Side-chain swaps in a minibinder against desulfoferrodoxin

Desulfoferrodoxin is a bacterial iron protein that removes superoxide. The site considered here is made of strands, a short stretch of helix and the neighbouring loops.

Target sequence: MREQKFFRCNHCGNVITKLVDSSVPVVCCGERMEELKANTTEASVEKHLPVVEQMGNGVFTVKVGGVPHPMTADHHIAFIYVQTAGGGLVAYLADKPEATFCRCAEEPTAVYEYCNLHGLWKTEF

Starting binder, a helical design of 68 residues: GYEEIVNLGEEILRKAERGAVMKRNALRIIKRLLEDMQRRLGKDDPRVVRRTMRRLREIQRRIRRVRQ

Predicted structure:
Amino acid sequence: MREQKFFRCNHCGNVITKLVDSSVPVVCCGERMEELKANTTEASVEKHLPVVEQMGNGVFTVKVGGVPHPMTADHHIAFIYVQTAGGGLVAYLADKPEATFCRCAEEPTAVYEYCNLHGLWKTEF
Amino acid sequence: GYEEIVNLGEEILRKAERGAVMKRNALRIIKRLLEDMQRRLGKDDPRVVRRTMRRLREIQRRIRRVRQ
């Protein structure tokens, strides 16, 4: 199972993932980008764990937490990333801390979400 | 807070009962909530933490009985 790695610049807020990982560190704003470790920030678990709900016919919804997470400019969930065995799906969020995905060919293996204040969070399938 | 953690657990149970959340995924979520509570035993009021854990373990037992 492939582990998806995400990196952040602590100066500008860029977040990246490497499509091909050469193991060479990426530099942004003059410093090495920091690898985000999922589920390691001390914050409200009930607001950050991604929850997957099956909607039928290969459709599923990912909701961030059981209590809706804030979606303001200074505190929000920026994206949901769904990892599959052979790839990934990303939704960039604007209004709601949730997104709906269609599973076409491969089963999801993990779901990540990134909060601009509280970091990366993950739920495995 | 603690009540919201229990509310999330209860929501996960209800979703598992209607087949919206797979039983194994529901159990993984509850396990994660219990691990978070275990971490809080050294930081927070242990009476509140232990009470929350008991409520989550009850939810866990109910999820295990769900038929899908």
């Amino acid at each position: 199972m492939r582990e998806q790695k995400f990196f952040r610049c602590n100066h500008c807020g860029n977040v990246i993932t490497k499509l091909v990982d050469s193991s060479v560190p990426v530099v942004c704003c003059g410093e090495r980008m920091e690898e985000l470790k999922a589920n390691t920030t001390e914050a409200s678990v009930e607001k950050h764990l991604p929850v997957v709900e099956q909607m039928g016919n290969g459709v599923f919804t990912v909701k961030v937490g059981g209590v809706p997470h804030p979606m303001t400019a200074d505190h929000h969930i920026a994206f949901i990333y769904v990892q599959t065995a052979g790839g990934g799906l990303v939704a960039y969020l604007a209004d709601k801390p949730e997104a709906t995905f269609c599973r076409c060919a491969e089963e999801p293996t993990a779901v990540y979400e990134y909060c601009n204040l509280h970091g990366l969070w993950k739920t495995e399938f | 807070g603690y009540e919201e953690i229990v509310n999330l657990g209860e929501e996960i149970l209800r979703k598992a009962e209607r087949g919206a959340v797979m039983k194994r995924n529901a159990l993984r979520i509850i396990k994660r909530l219990l691990e978070d509570m275990q971490r809080r035993l050294g930081k927070d009021d242990p009476r509140v933490v232990r009470r929350t854990m008991r409520r989550l373990r009850e939810i866990q037992r109910r999820i295990r009985r769900v038929r899908q």

All structures and changes in binding described here come from computation, not measurement. Each variant is compared with its parent, the best design so far. At the outset, the model cannot place the binder on the target with confidence.

What does Arg18Met do in the binder's first helix?

Result: Predicted binding is about the same. Met18 makes no lasting contact with the target, and the parent stays.

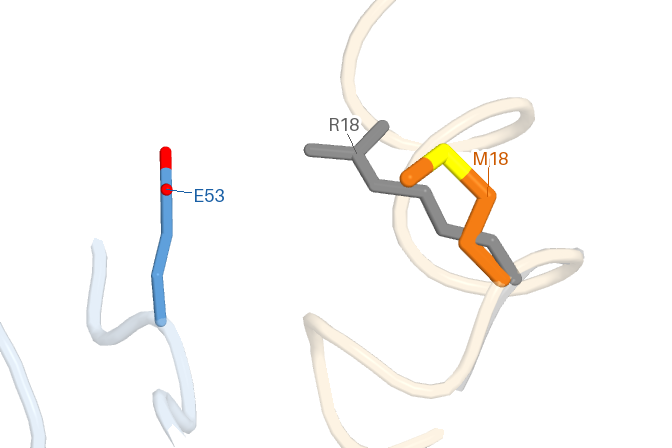
Arg18Met near target Glu53, with the old side chain gray, the new one orange and the target's residues blue. Here and below, any dashes link polar atoms that lie close in one sampled model; the text goes by what most predictions agree on, which may be fewer bonds.

How does Lys15Leu fare in the same helix?

Result: The variant ranks lower and is dropped. Neither it nor the parent docks reliably, so contacts cannot explain why.

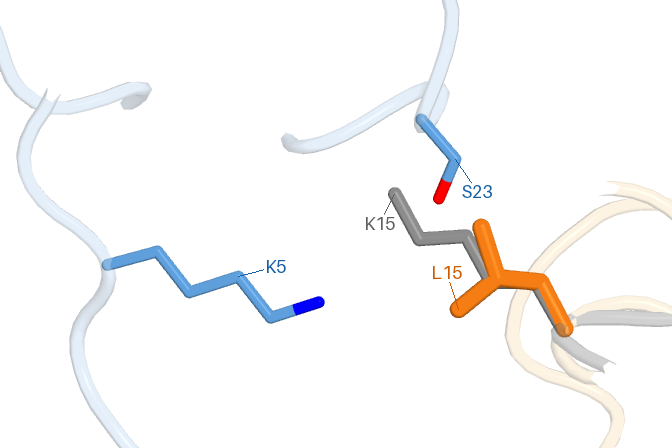
Lys15Leu near target Lys5 and Ser23, with the old binder laid onto the new pose.

What about Ile5Trp with Glu11Asn, both in the first helix?

Result: The pair is predicted to be harmful. It adds a bulky ring and removes a charge, but the binder's placement remains too uncertain to suggest a cause.

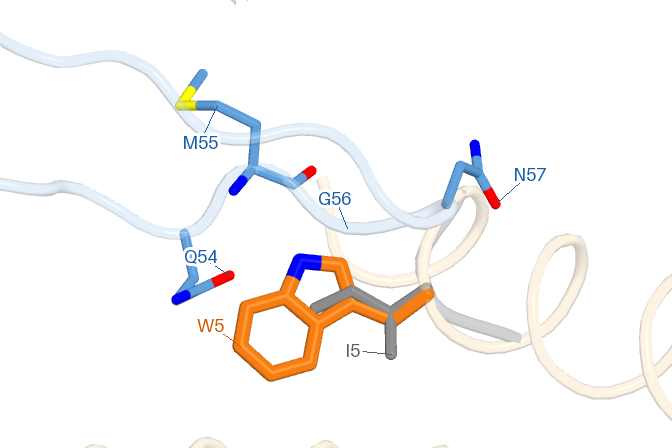
Ile5Trp near target Gln54, Met55 and Asn57, with the old binder overlaid on the new pose.

What happens with Glu4Arg in the first helix and Asp36Thr in the second?

Result: Predicted binding is weaker. The binder becomes more positive, yet still has no dependable interface to interpret.

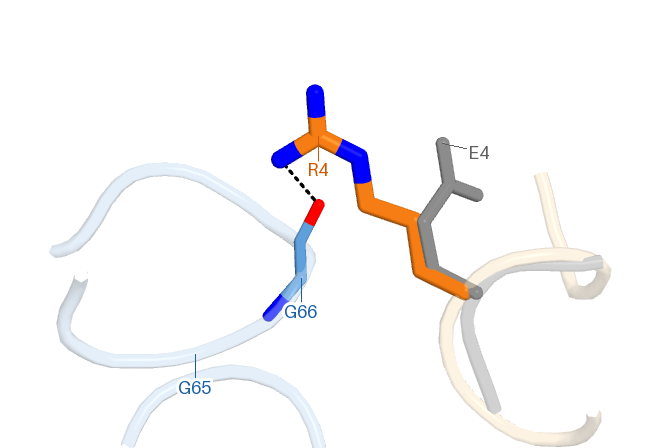
Glu4Arg near target Gly65 and Gly66, with the old binder superimposed on the new pose.

And Ile12Glu in the first helix with Asn25Ile in the second?

Result: By the model, this variant is less likely to bind. Its placement is also unresolved, and the starting design remains the parent.

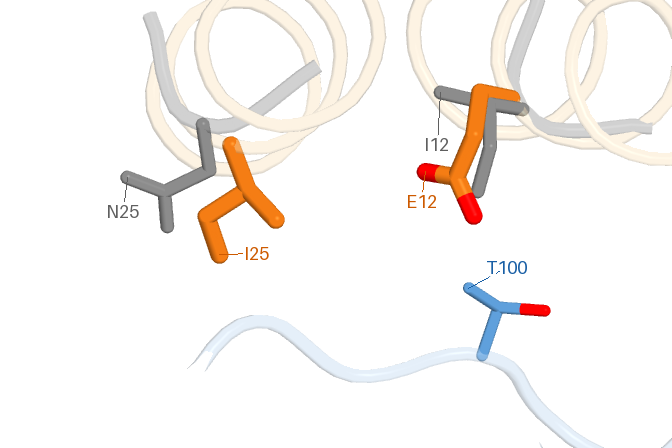
Asn25Ile and Ile12Glu with target Thr100, the old binder laid onto the new pose.

What follows from Arg28Ser in the second helix?

Result: The swap is predicted to strengthen binding and is kept. The binder now has a defined position, with Ser28 just brushing target Thr123 and Glu124. Since serine touches so little, the gain may come from removing a long arginine that fits poorly there.

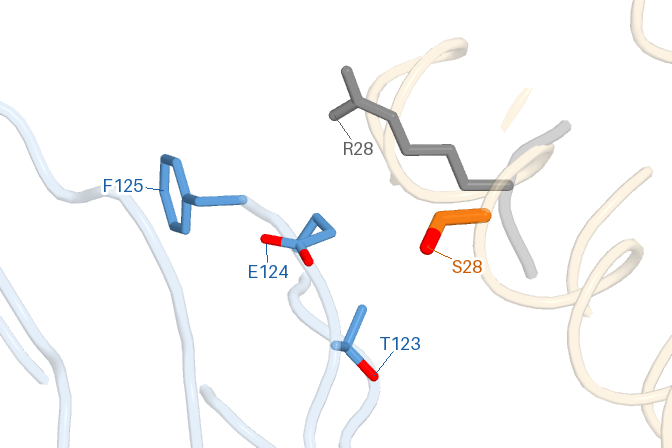
Arg28Ser beside target Thr123, Glu124 and Phe125.

How do Ala20Arg, in the loop after the first helix, and Arg32Ile, in the second helix, fare together?

Result: Predicted binding is far stronger, and both are carried forward. Arg20 keeps alanine's backbone hydrogen bond to target Gln54 and forms a salt bridge with target Glu53. Ile32 lies against target Leu49 as arginine does in the parent, probably a better match for that nonpolar side chain. Binder Asn25 also gains a hydrogen bond to the backbone of target Val52. Neither swap can be credited alone.

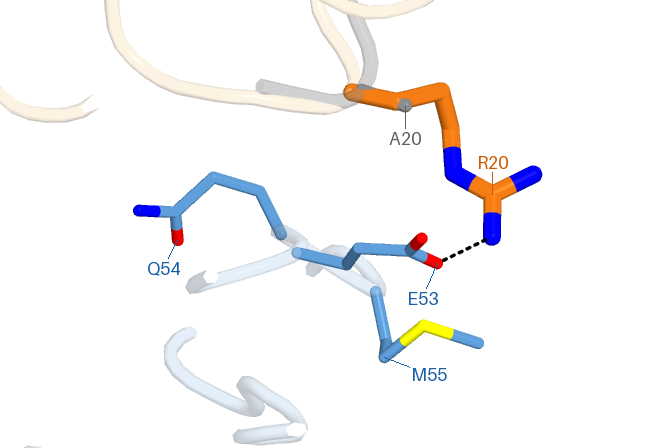
Ala20Arg beside target Glu53, Gln54 and Met55.

What comes of Ile12Thr with Lys15Val in the first helix?

Result: The variant ranks far lower. Thr12 loses isoleucine's faint contact with target Val51, while Val15 still touches target Glu53 but cannot form lysine's salt bridge. Binder Met22 and Asn25 lose contacts too, suggesting that the disturbance spreads.

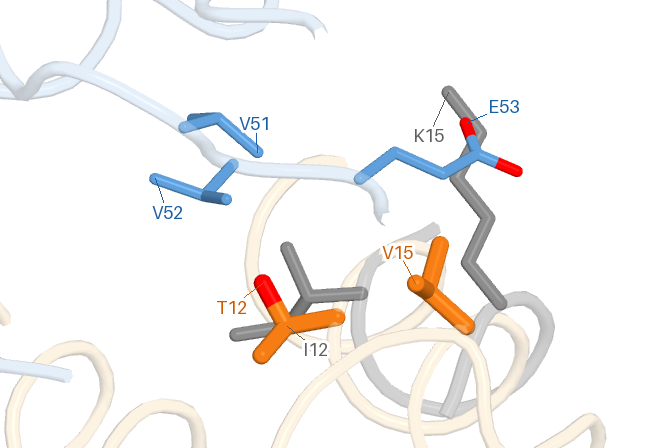
Lys15Val and Ile12Thr along target Val51, Val52 and Glu53.

What about Leu8Phe in the first helix with Glu58Arg in the third?

Result: The pair is predicted to be helpful, giving a new parent. Where leucine meets only target Glu46, the larger ring also reaches Val51 and Gly66. Binder position 58 has no steady contact before or after, so Phe8 is the likelier contributor, though this variant does not isolate it.

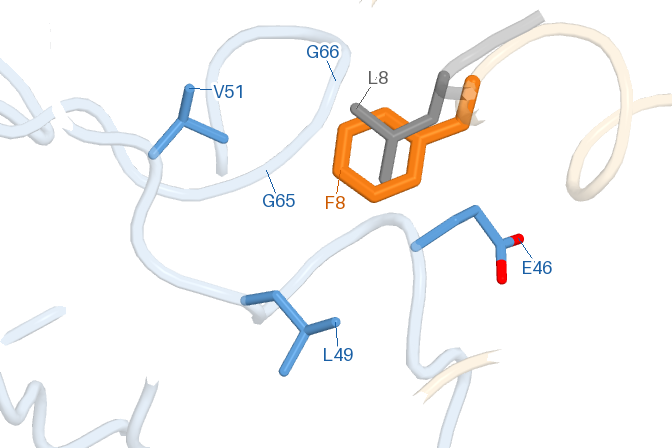
Leu8Phe among target Glu46, Leu49, Val51 and Gly66.

How does a different ring, Phe8His, compare?

Result: It is predicted to weaken binding, so Phe8 stays. Histidine retains target Glu46 and Gly66 but loses Val51. A smaller, more polar ring appears less suited to this partly hydrophobic patch.

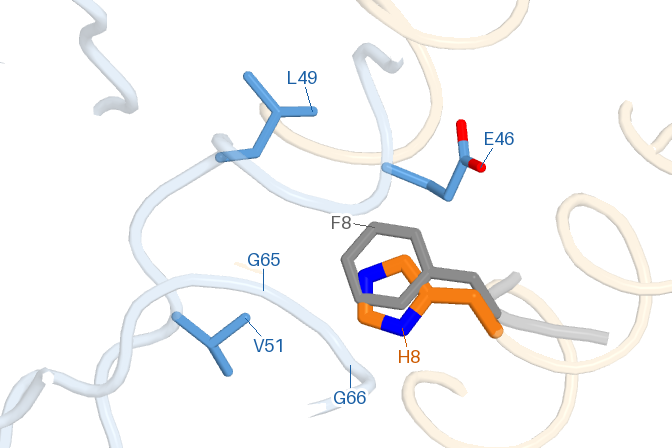
Phe8His among target Glu46, Leu49, Val51 and Gly66.

What do Asp36Glu in the second helix and Lys43Asn in the following loop do?

Result: Together they are predicted to be harmless, with no clear gain, and the parent stays. Glu36 rests on target Val45 as aspartate does. Asn43 gives up lysine's salt bridge to target Glu42, which may therefore matter little.

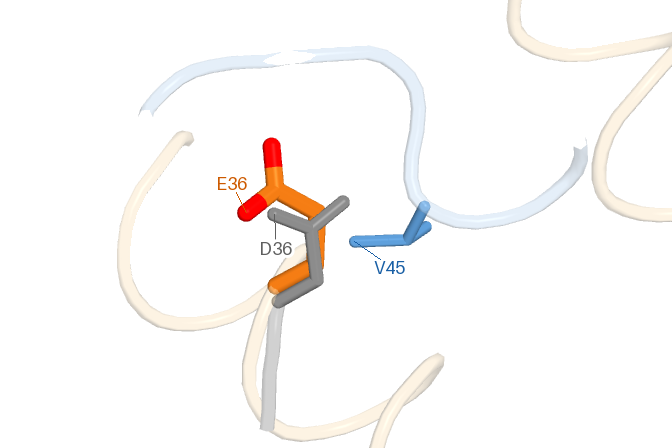
Asp36Glu beside target Val45.

What happens with Ser28Asn and Asp36Ser, both in the second helix?

Result: The variant ranks higher and becomes the parent. Asn28 keeps serine's contact with target Glu124, including a hydrogen bond to its backbone, and also lies against Thr123. Ser36 still meets target Val45 while removing a negative charge from an acidic neighbourhood. Either change could account for the gain.

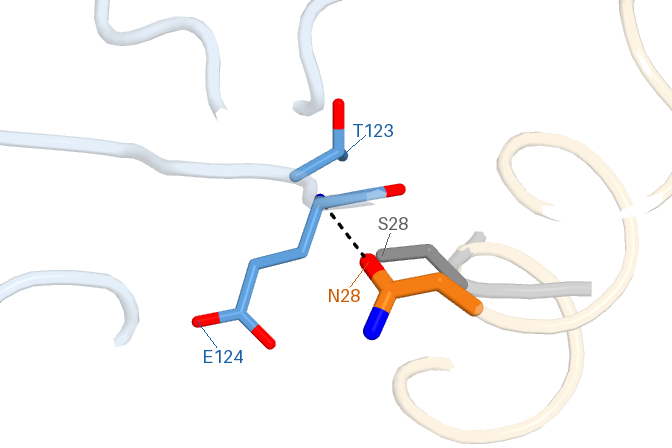
Ser28Asn beside target Thr123 and Glu124.

How does Ile32Trp fare between those two positions?

Result: Predicted binding is far weaker. Tryptophan keeps the contact with target Leu49 and reaches target Asn39, but binder Asn25 loses its hydrogen bonds to target Val52 and Thr123. The bulky ring plausibly pushes the helix out of position.

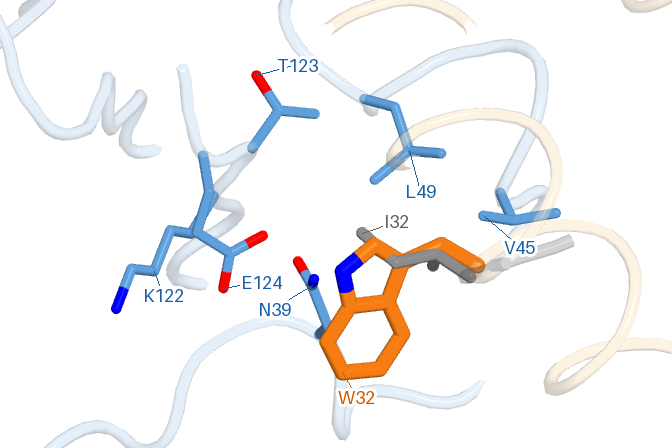
Ile32Trp among target Asn39, Val45, Leu49 and Thr123.

What about Ser36Tyr with Arg39Asn, further along that helix?

Result: The model finds this variant less likely to bind. Tyr36 stays on target Val45, and binder position 39 loses its slight touch on target Asn39. New contacts appear, including a salt bridge from binder Arg40 to target Glu42, but they may not offset binder Asn25 again losing its bonds to Val52 and Thr123.

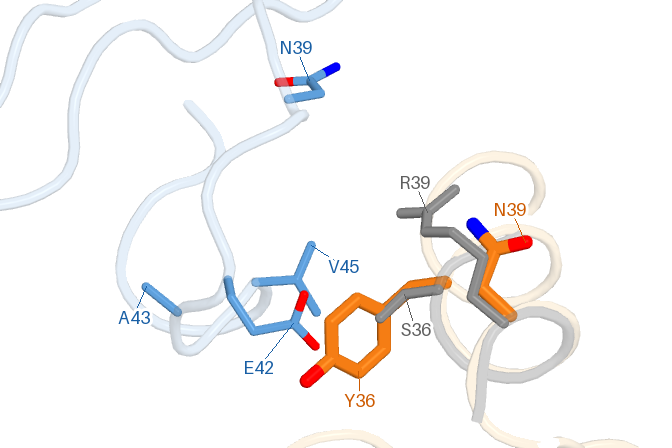
Ser36Tyr and Arg39Asn near target Asn39, Glu42 and Val45.

What follows from Phe8Leu in the first helix with Arg20His in the loop?

Result: The pair is predicted to be very harmful. Leu8 retains only target Glu46, losing Leu49, Val51 and Gly66. His20 keeps the backbone bond to target Gln54 but loses the Glu53 salt bridge and the Met55 contact. Both swaps may contribute.

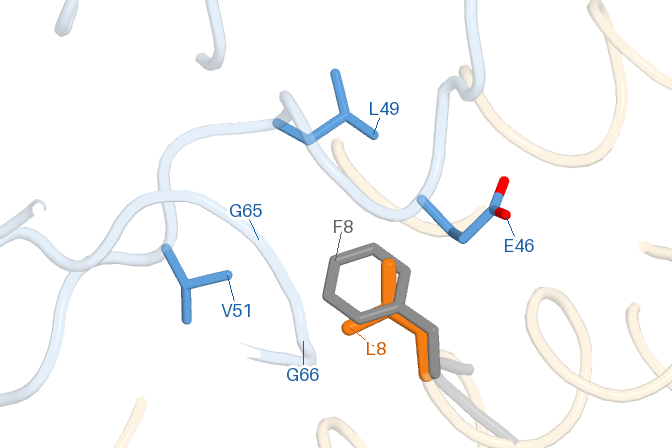
Phe8Leu among target Glu46, Leu49, Val51 and Gly66.

What does Asn25Arg do in the second helix?

Result: It ranks far lower. Asparagine hydrogen-bonds to target Thr123 and the backbones of Val52 and Glu124. Arginine still touches Val52 and Phe125, but trades those bonds for a salt bridge to target Glu107 and a bond to the backbone of Pro108. The short amide seems to bridge two target strands in a way the longer side chain cannot.

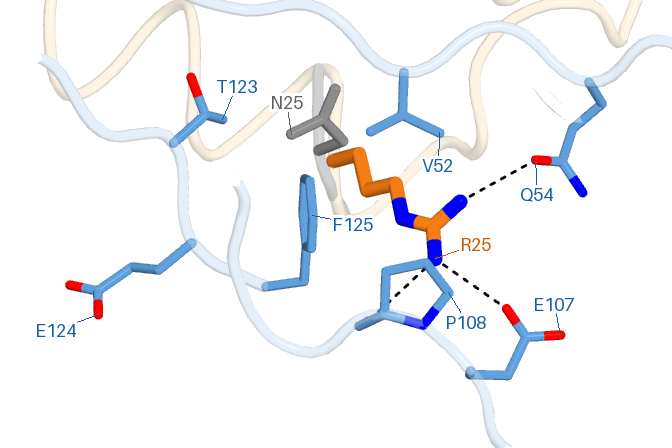
Asn25Arg among target Val52, Glu107, Pro108, Thr123 and Phe125.

The best design overall carries Leu8Phe, Ala20Arg, Arg28Asn, Arg32Ile, Asp36Ser and Glu58Arg. It ranks far higher than the start, and its interface is predicted with confidence.

Final sequence: GYEEIVNFGEEILRKAERGRVMKRNALNIIKILLESMQRRLGKDDPRVVRRTMRRLRRIQRRIRRVRQ

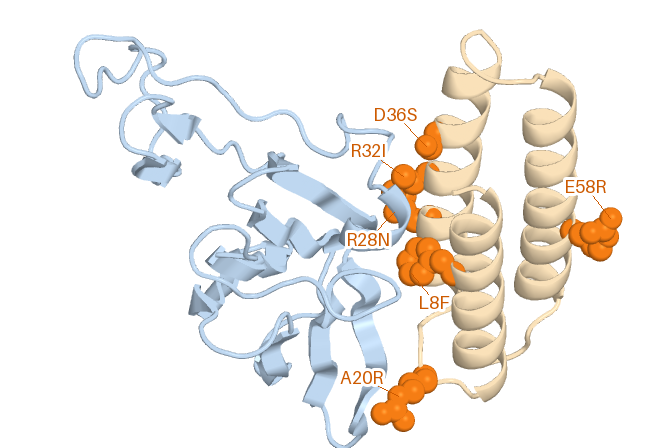
The final complex, with the target pale blue, the binder pale orange and side chains that differ from the start as orange spheres.

Against this target, the predictions favor nonpolar side chains covering Val45, Leu49 and Val51. The binder supplies an aromatic Phe8 and a medium-sized Ile32, supported by Ile12, Ile29 and Leu33. Beside that patch, they favor long, positive side chains at binder positions 15 and 20 to pair with target Glu53, with the backbone at position 20 bonded to target Gln54.

Along target Val52 and Thr123 to Phe125, the predictions favor compact polar side chains: asparagine at binder position 25, and asparagine or serine at 28. Serine suits position 36, though it is never tested alone. The swaps to avoid are arginine at 25 or 28, tryptophan at 32, histidine at 8 and, on the evidence of paired swaps only, loss of the positive charge at 15 or 20. An added contact is no predicted gain in these variants when it comes at the cost of the hydrogen bonds made by binder Asn25.